# Side-chain changes in a nanobody against a Lachnospira HicB-family protein

A tryptophan on a helix is the most distinctive residue of this site, which also takes in a neighboring strand and loops and is dotted with glutamates and lysines. The target is a Lachnospira protein annotated as a predicted nuclease of the RNase H fold, HicB family, and the sequence may cover just one domain. The binder is a 124-residue nanobody. All the structures here were computed, and the effects on binding were estimated from them rather than measured.

Target sequence: MKSVDYYNDLPYKVRIIPNKTKDTFTVAYPELPEVISEGKTIEEALNKAKKAKYEWLSLAVKNGTKIVEPD

Starting nanobody: QVKLEESGGGLVQAGGSLRLSCAASERTASDYNMAWFRQAPGAEREFVAVIGPGGGITYYADSVKGRFTISRDNAKVTVYLQMNNLKREDTAVYFCAVSKFSFISLKPEYYDYWGQGTQVTVSS

Co-folded model of the target and the binder:
């Protein structure tokens, strides 16, 4: 079984979406649909998303959940 | 420990509306993802909706999309579920849940705190 660090270092695509109504930014990983975060700045949203990504990957490895790898 | 208390359930005719509320005992709950799940008799608990701490990220089960709206008031540490155009299939006990994880999940095993549930019954 591959480690959390193996998956965390893979080049997953990142999408940054401005929310003009709330004056915030959403950061998502399309290949990891549960990893999505919002912040007042792009940097804040990215940092939250990276934390969420590591958390999700850690649980997925521990529980044997299928993890999609990026192309 | 976060304690959750649901309210607003009841008996309603098909096509009607209800608004559920879930109040959290700890202000720290406002930093977490909060969700609604439901369980019909003889069925497994199923995901209904989830909302992120900022309120800008929401996700809905396909069966409720367009009819239900999740929202939150962080000053009151409360999450709401506005349920419109109710159908008999919506009859269930509705549970509020809080996840300490930063990612969004539709799976009940990723939720750390649960309320006691509130009954919603939709009649013809």
């Amino acid at each position: 079984m591959k480690s959390v660090d193996y998956y965390n270092d893979l080049p997953y695509k990142v999408r940054i979406i401005p929310n003009k109504t709330k004056d915030t930014f959403t950061v998502a990983y399309p290949e990891l649909p549960e990893v999505i975060s919002e912040g007042k700045t792009i940097e804040e949203a990215l940092n939250k998303a990276k934390k969420a990504k590591y958390e999700w990957l850690s649980l997925a490895v521990k529980n044997g959940t299928k993890i999609v790898e990026p192309d | 420990q976060v304690k959750l208390e649901e309210s607003g359930g009841g008996l309603v005719q098909a096509g009607g509306s209800l608004r559920l509320s879930c109040a959290a005992s700890e202000r720290t709950a406002s930093d977490y993802n909060m969700a609604w799940f439901r369980q019909a008799p003889g069925a497994e608990r199923e995901f209904v909706a989830v909302i992120g701490p900022g309120g800008g990220i929401t996700y809905y089960a396909d069966s409720v999309k367009g009819r239900f709206t999740i929202s939150r008031d962080n000053a009151k540490v409360t999450v709401y579920l506005q349920m419109n155009n109710l159908k008999r299939e919506d009859t269930a006990v509705y549970f509020c849940a809080v996840s300490k994880f930063s990612f969004i999940s539709l799976k009940p095993e990723y939720y750390d705190y649960w309320g006691q549930g509130t009954q919603v019954t939709v009649s013809s």

Numbering runs sequentially along each chain, without an antibody scheme. At the start, the binder's CDR2 lay against a target strand, with I57 resting on I36, S37 and E38. In CDR3, F103 sat against the target's E34, E55, W56 and L59, I104 paired its backbone with E34, and F101, S102 and Y110 met the helix. Every change below was made in the nanobody, and each design was compared with the parent, meaning the best design up to that point.

## Design 1: G56D + F101L

With G56D + F101L, predicted affinity was lower. In CDR2, D56 kept the glycine's backbone hydrogen bond to the target's E38 and added a salt bridge to K22 and a hydrogen bond to T24. It also put a negative charge close to E38. L101 lay on the target's L59 as the phenylalanine had, but the binder's I104 lost contact with I36. Repulsion and lost packing may have outweighed the new bonds, including extra ones from the CDR2 backbone to E38.

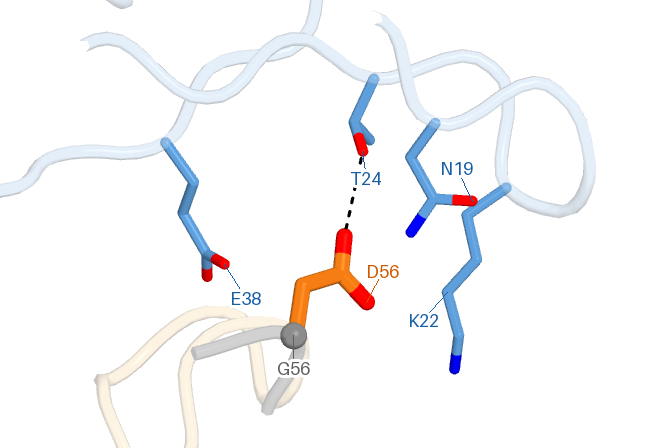
G56D near the target's N19, K22, T24 and E38, with the old side chain gray, the new one orange and target residues blue. Each close-up shows one of several predicted models, with close polar atoms joined by dashes; the text goes by what most predictions agree on, which may be fewer bonds.

## Design 2: I57L + I104F + Y110E

The I57L + I104F + Y110E design was expected to be a much weaker binder, and could not be placed reliably on the target. In the parent, both isoleucines touched the target's I36, while Y110 lay on L59 and hydrogen-bonded to N63. Three hydrophobic contacts were altered at once, so no single change could be blamed.

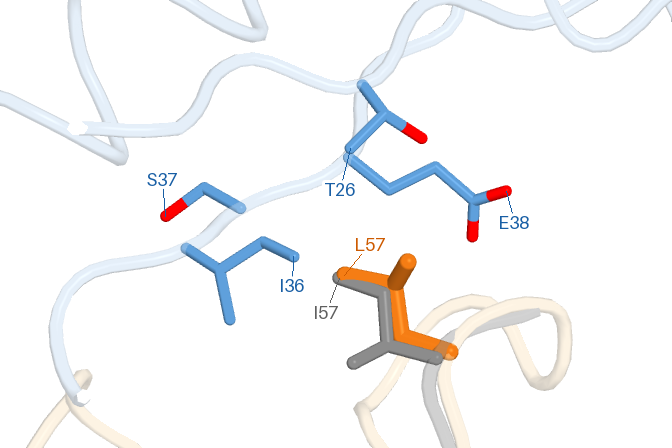
I57L beside the target's T26, I36, S37 and E38.

## Design 3: D31E + F101R

D31E + F101R gave higher predicted affinity. Position 31, in CDR1, made no lasting contact as either residue. R101 kept the phenylalanine's contact with the target's L59 and added a salt bridge to E55. Arginine plausibly suits this spot because its hydrocarbon stem can rest on a leucine while its tip reaches an acid, although the changes were not tested separately. This design became the parent.

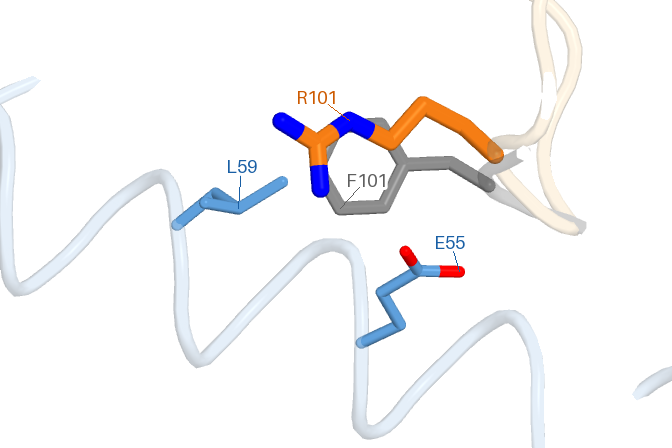
F101R with the target's E55 and L59.

## Design 4: I104L + L106M + Y110P

Predicted affinity was far lower for I104L + L106M + Y110P. L104 preserved the backbone pairing with the target's E34 and the contact with I36. M106 made a backbone hydrogen bond to E34, which the leucine had only grazed. However, P110 gave up the tyrosine's contacts with L59 and N63, and the binder's R101 also came off L59. Uncovering that leucine was a plausible cost, though any of the three changes could have contributed.

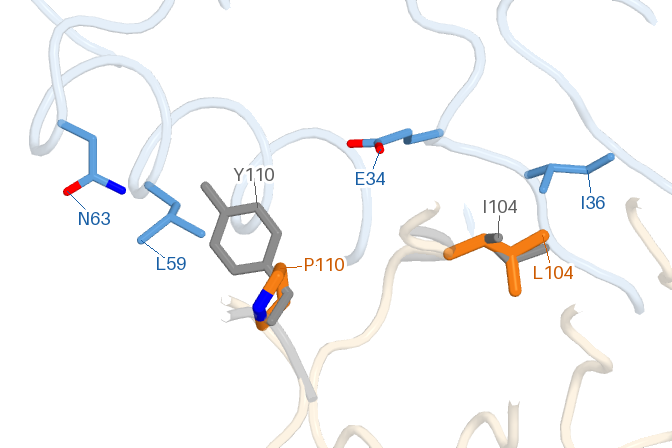
I104L and Y110P with the target's E34, I36, L59 and N63.

## Design 5: S102R

S102R was expected to make a stronger binder. The serine had touched the target's A52 and hydrogen-bonded to E55 through both backbone and side chain. Arginine kept the backbone bond and lay along K51, A52 and E55. No salt bridge appeared, so broader coverage of the helix was the likelier benefit. The parent now carried D31E + F101R + S102R.

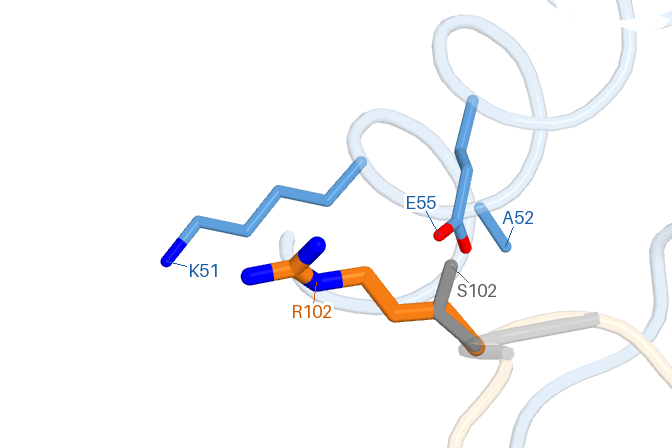
S102R against the target's K51, A52 and E55.

## Design 6: G56D + I104S

G56D + I104S had much lower predicted affinity, and its binding position was uncertain. The parent's I104 rested on the target's E34 and I36, a contact that a small, polar serine would struggle to maintain. Aspartate at 56 again risked repulsion from the target's E38. Either change might have been responsible.

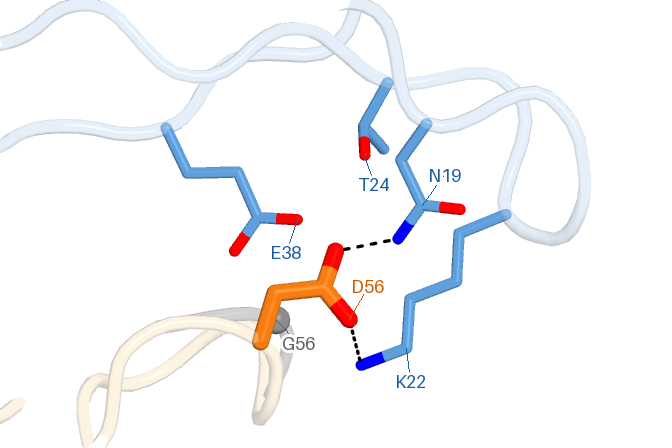
G56D with the target's N19, K22, T24 and E38.

## Design 7: I57E + F103L

I57E + F103L was expected to be a far weaker binder, with no dependable model of the complex. Glutamate put a charge where isoleucine had covered the target's I36, S37 and acidic E38. Leucine removed the ring that had sat among E34, E55, W56 and L59. Both were plausible liabilities.

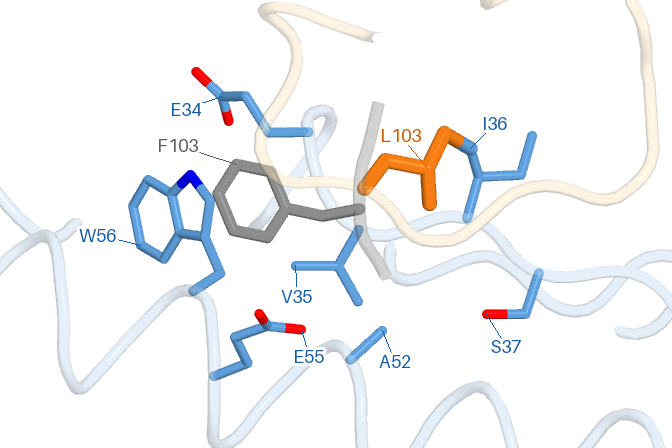
F103L among target residues including E34, I36, E55 and W56.

## Design 8: G54T + G55S + S105L

For G54T + G55S + S105L, predicted affinity fell steeply and no clear binding arrangement emerged. The two CDR2 glycines had only brushed the target's K22 and E38, while S105 in CDR3 had hydrogen-bonded to E34. Glycine permits backbone angles that other residues resist, so a distorted loop was one possible explanation.

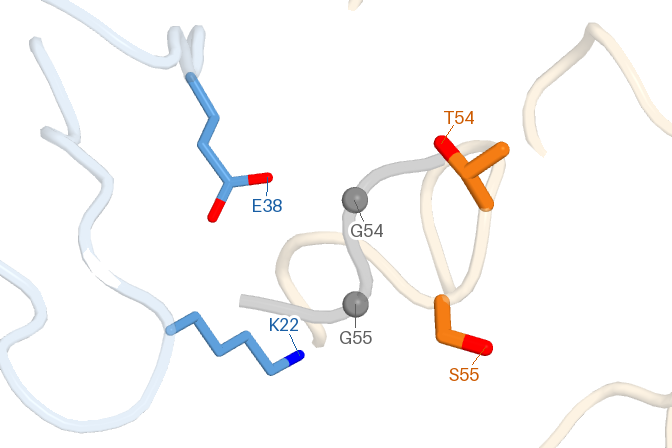
G54T and G55S near the target's K22 and E38.

## Design 9: I57V + F103L

The I57V + F103L design also had far lower predicted affinity and could not be positioned with confidence. Valine kept position 57 hydrophobic, but offered one carbon less to the target's I36–E38 stretch. Leucine again replaced the ring next to the target's W56. F103L was common to this design and design 7, which made it a suspect without isolating it.

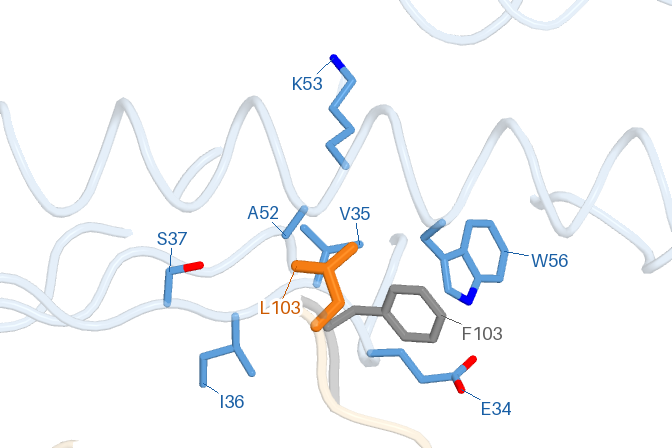
F103L overlaid on the parent complex, near the target's E34, I36, A52 and W56.

## Design 10: I57L

I57L alone was expected to give a much weaker binder. Leucine touched the same target residues as isoleucine, I36, S37 and E38, so the contacts did not explain the loss. Isoleucine branches closer to the backbone, and that shape may have fitted the strand better or steadied CDR2. This change could have accounted for much of the loss in design 2.

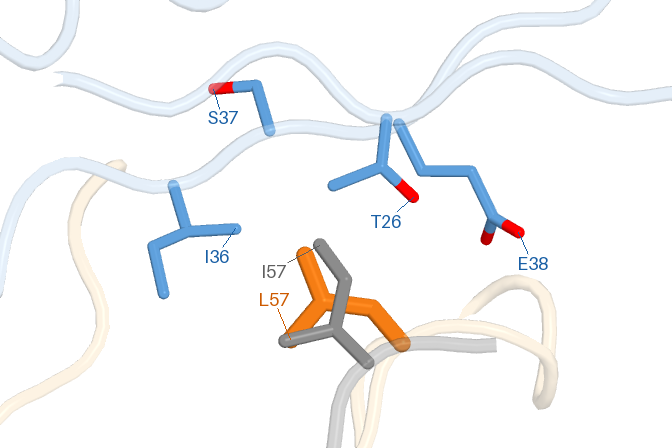
I57L against the target's T26, I36, S37 and E38.

## Design 11: G55D

With G55D, predicted affinity was much lower. The glycine had made only glancing contact with the target's K22 and E38. Now the backbones of D55 and G56 both hydrogen-bonded to K22, and G56 lost its bond to E38. The binder's Y59 reached the target's I36, and the backbone of L106 replaced S105 as a partner for E34. The interface seemed to have shifted, with the new contacts failing to compensate.

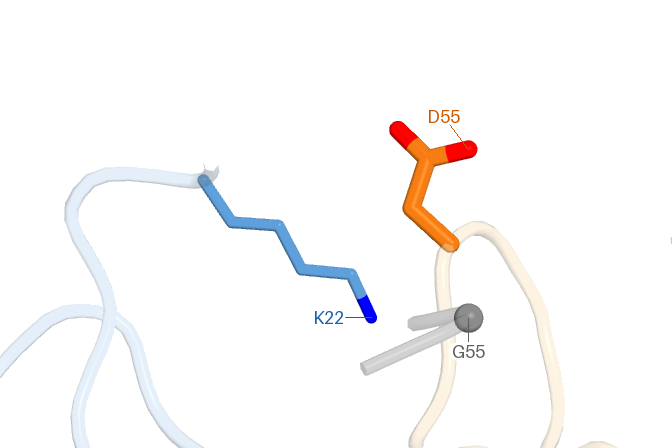
G55D beside the target's K22.

## Design 12: I57F + R102K + Y110F

I57F + R102K + Y110F was expected to be a much weaker binder, and its placement was unresolved. Lysine retained a long, positive side chain for the target's K51, A52 and E55, and phenylalanine retained a ring for L59. The bulky F57 on the target strand was the most suspicious change, given the sensitivity seen in design 10, but it was not tested alone.

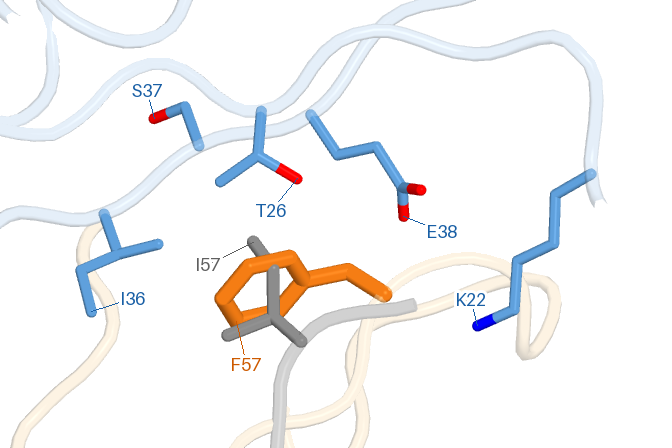
I57F with the target's K22, T26, I36, S37 and E38.

## Design 13: F103Y

F103Y sharply lowered predicted affinity and left no trustworthy bound structure. The only addition was a hydroxyl on the ring that had nestled among the target's E34, E55, W56 and L59. That space probably lacked either room for the oxygen or a suitable hydrogen-bond partner.

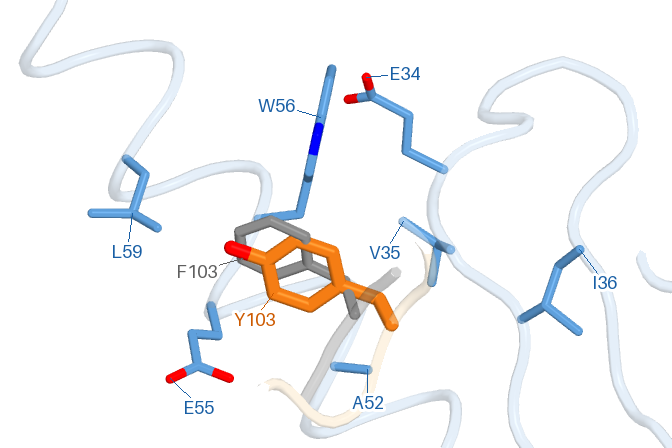
F103Y among target residues including E34, E55, W56 and L59.

## Design 14: Y110E

Predicted affinity was far lower with Y110E. The tyrosine had rested on the target's L59, whereas the nanobody was now modelled in a different pose, with E110 touching K13 and forming a salt bridge to R15. Glutamate is a poor partner for leucine, and losing the ring may have destabilized the original arrangement. A salt bridge in a different pose was no evidence of improvement.

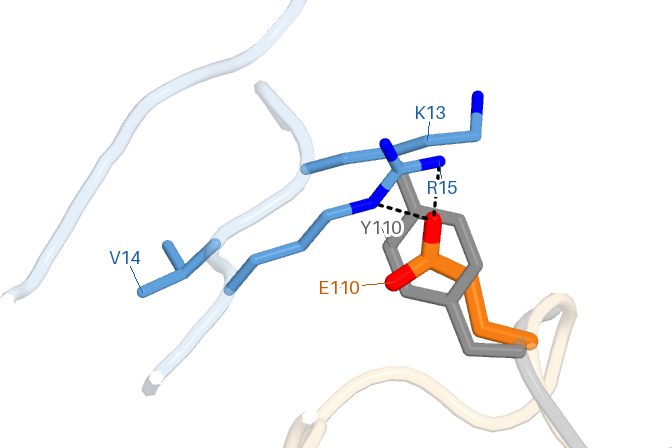
Y110E near the target's K13, V14 and R15, with the parent binder superimposed.

## Design 15: G55N

The G55N design was expected to be a much weaker binder. As with G55D, the backbones at 55 and 56 bonded to the target's K22, G56 let go of E38, and L106 replaced S105 at E34. Asparagine is neutral, so charge could not explain both results. More likely, this part of CDR2 needed glycine's small size or backbone freedom.

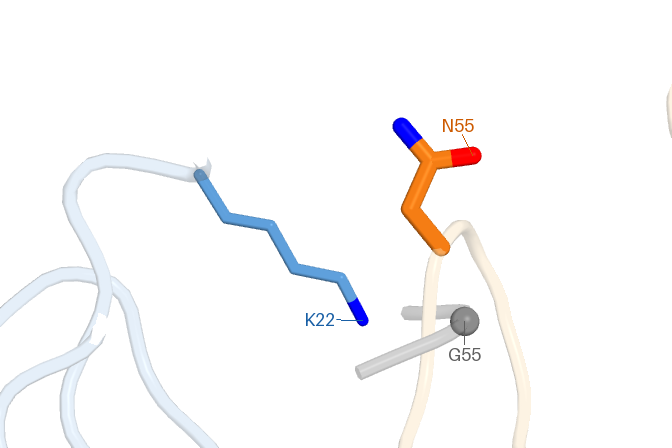
G55N beside the target's K22.

## Design 16: I104D

I104D gave much lower predicted affinity, without a credible bound model. Isoleucine had paired its backbone with the target's E34 and laid its side chain on E34 and I36. Aspartate could in principle make the same backbone bond, but it removed hydrophobic surface and brought an acid next to an acid. Both effects probably counted against it.

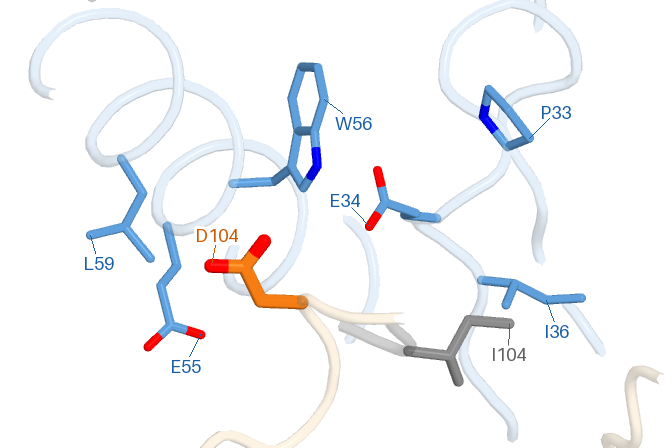
I104D overlaid on the parent complex, near target residues including P33, E34 and I36.

## Design 17: R102M

R102M left predicted affinity essentially unchanged. Like arginine, methionine lay on the target's K51, A52 and E55 and kept the backbone hydrogen bond to E55. This supported the idea that length and packing mattered more here than positive charge. The parent kept R102.

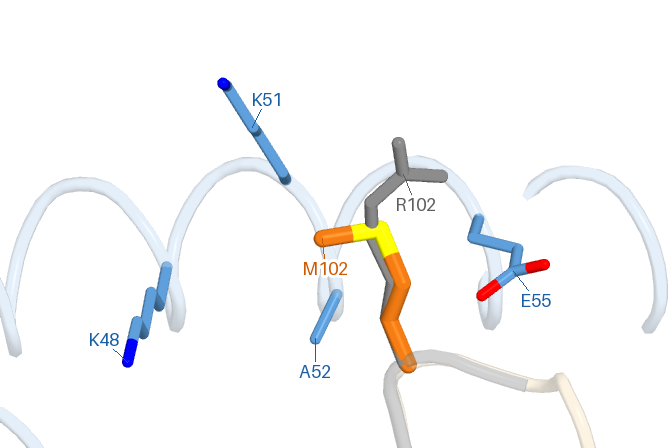
R102M with the target's K48, K51, A52 and E55.

## Design 18: G56S + S105P + Y110F

G56S + S105P + Y110F was expected to be a stronger binder. S56 hydrogen-bonded to the target's N19 and E38, where glycine had offered only a backbone bond to E38, and it brought none of aspartate's charge. P105 gave up the serine's hydrogen bond and just grazed E34, though proline may have stiffened CDR3. F110 stayed on L59.

Elsewhere in the binder, G54 gained a backbone hydrogen bond to the target's K22, I57 reached T26, and Y59 bonded to the backbone of P33. The gain could not be assigned to any one change, and all three were kept.

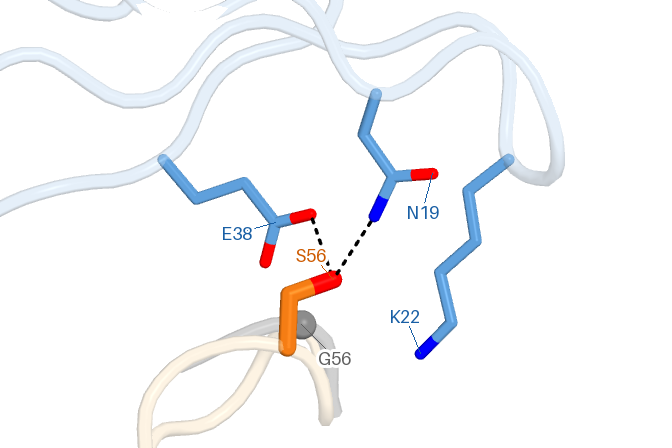
G56S with the target's N19, K22 and E38.

## The resulting nanobody

Design 18 was the best overall, carrying D31E + G56S + F101R + S102R + S105P + Y110F. Its predicted affinity was far higher than that of the starting nanobody, and its interface was modelled with confidence.

Final sequence: QVKLEESGGGLVQAGGSLRLSCAASERTASEYNMAWFRQAPGAEREFVAVIGPGGSITYYADSVKGRFTISRDNAKVTVYLQMNNLKREDTAVYFCAVSKRRFIPLKPEFYDYWGQGTQVTVSS

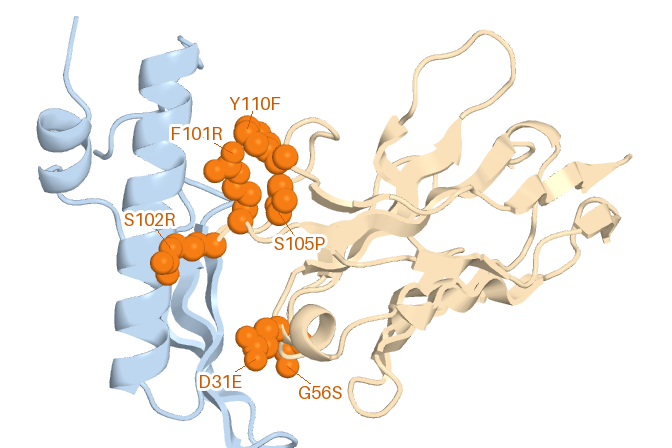
The final complex, with the target pale blue, the binder pale orange and side chains that differ from the start as orange spheres.

## What this target wants from a binder

The predictions favored a closely fitted hydrophobic core: binder F103 against the target's W56 and L59, I57 on the strand around I36, and I104 on I36 with its backbone paired to E34. Even I57L and F103Y were very costly, so exact shape appeared to matter.

Along the target's helix, they favored a long side chain at 102, either arginine or methionine, and a ring at 110 to cover L59. The best designs also had arginine at 101, reaching both E55 and L59. In CDR2, the models preferred glycine at 55 and accommodated a small, neutral serine at 56, facing the target's N19 and E38.

The changes to avoid were a side chain at 55, reshaping of 57 or 103, and acids at 104 or 110. Aspartate at 56, close to the target's E38, appeared only in designs with lower predicted affinity. Throughout, new polar contacts counted for little in the predictions when the existing fit was disturbed.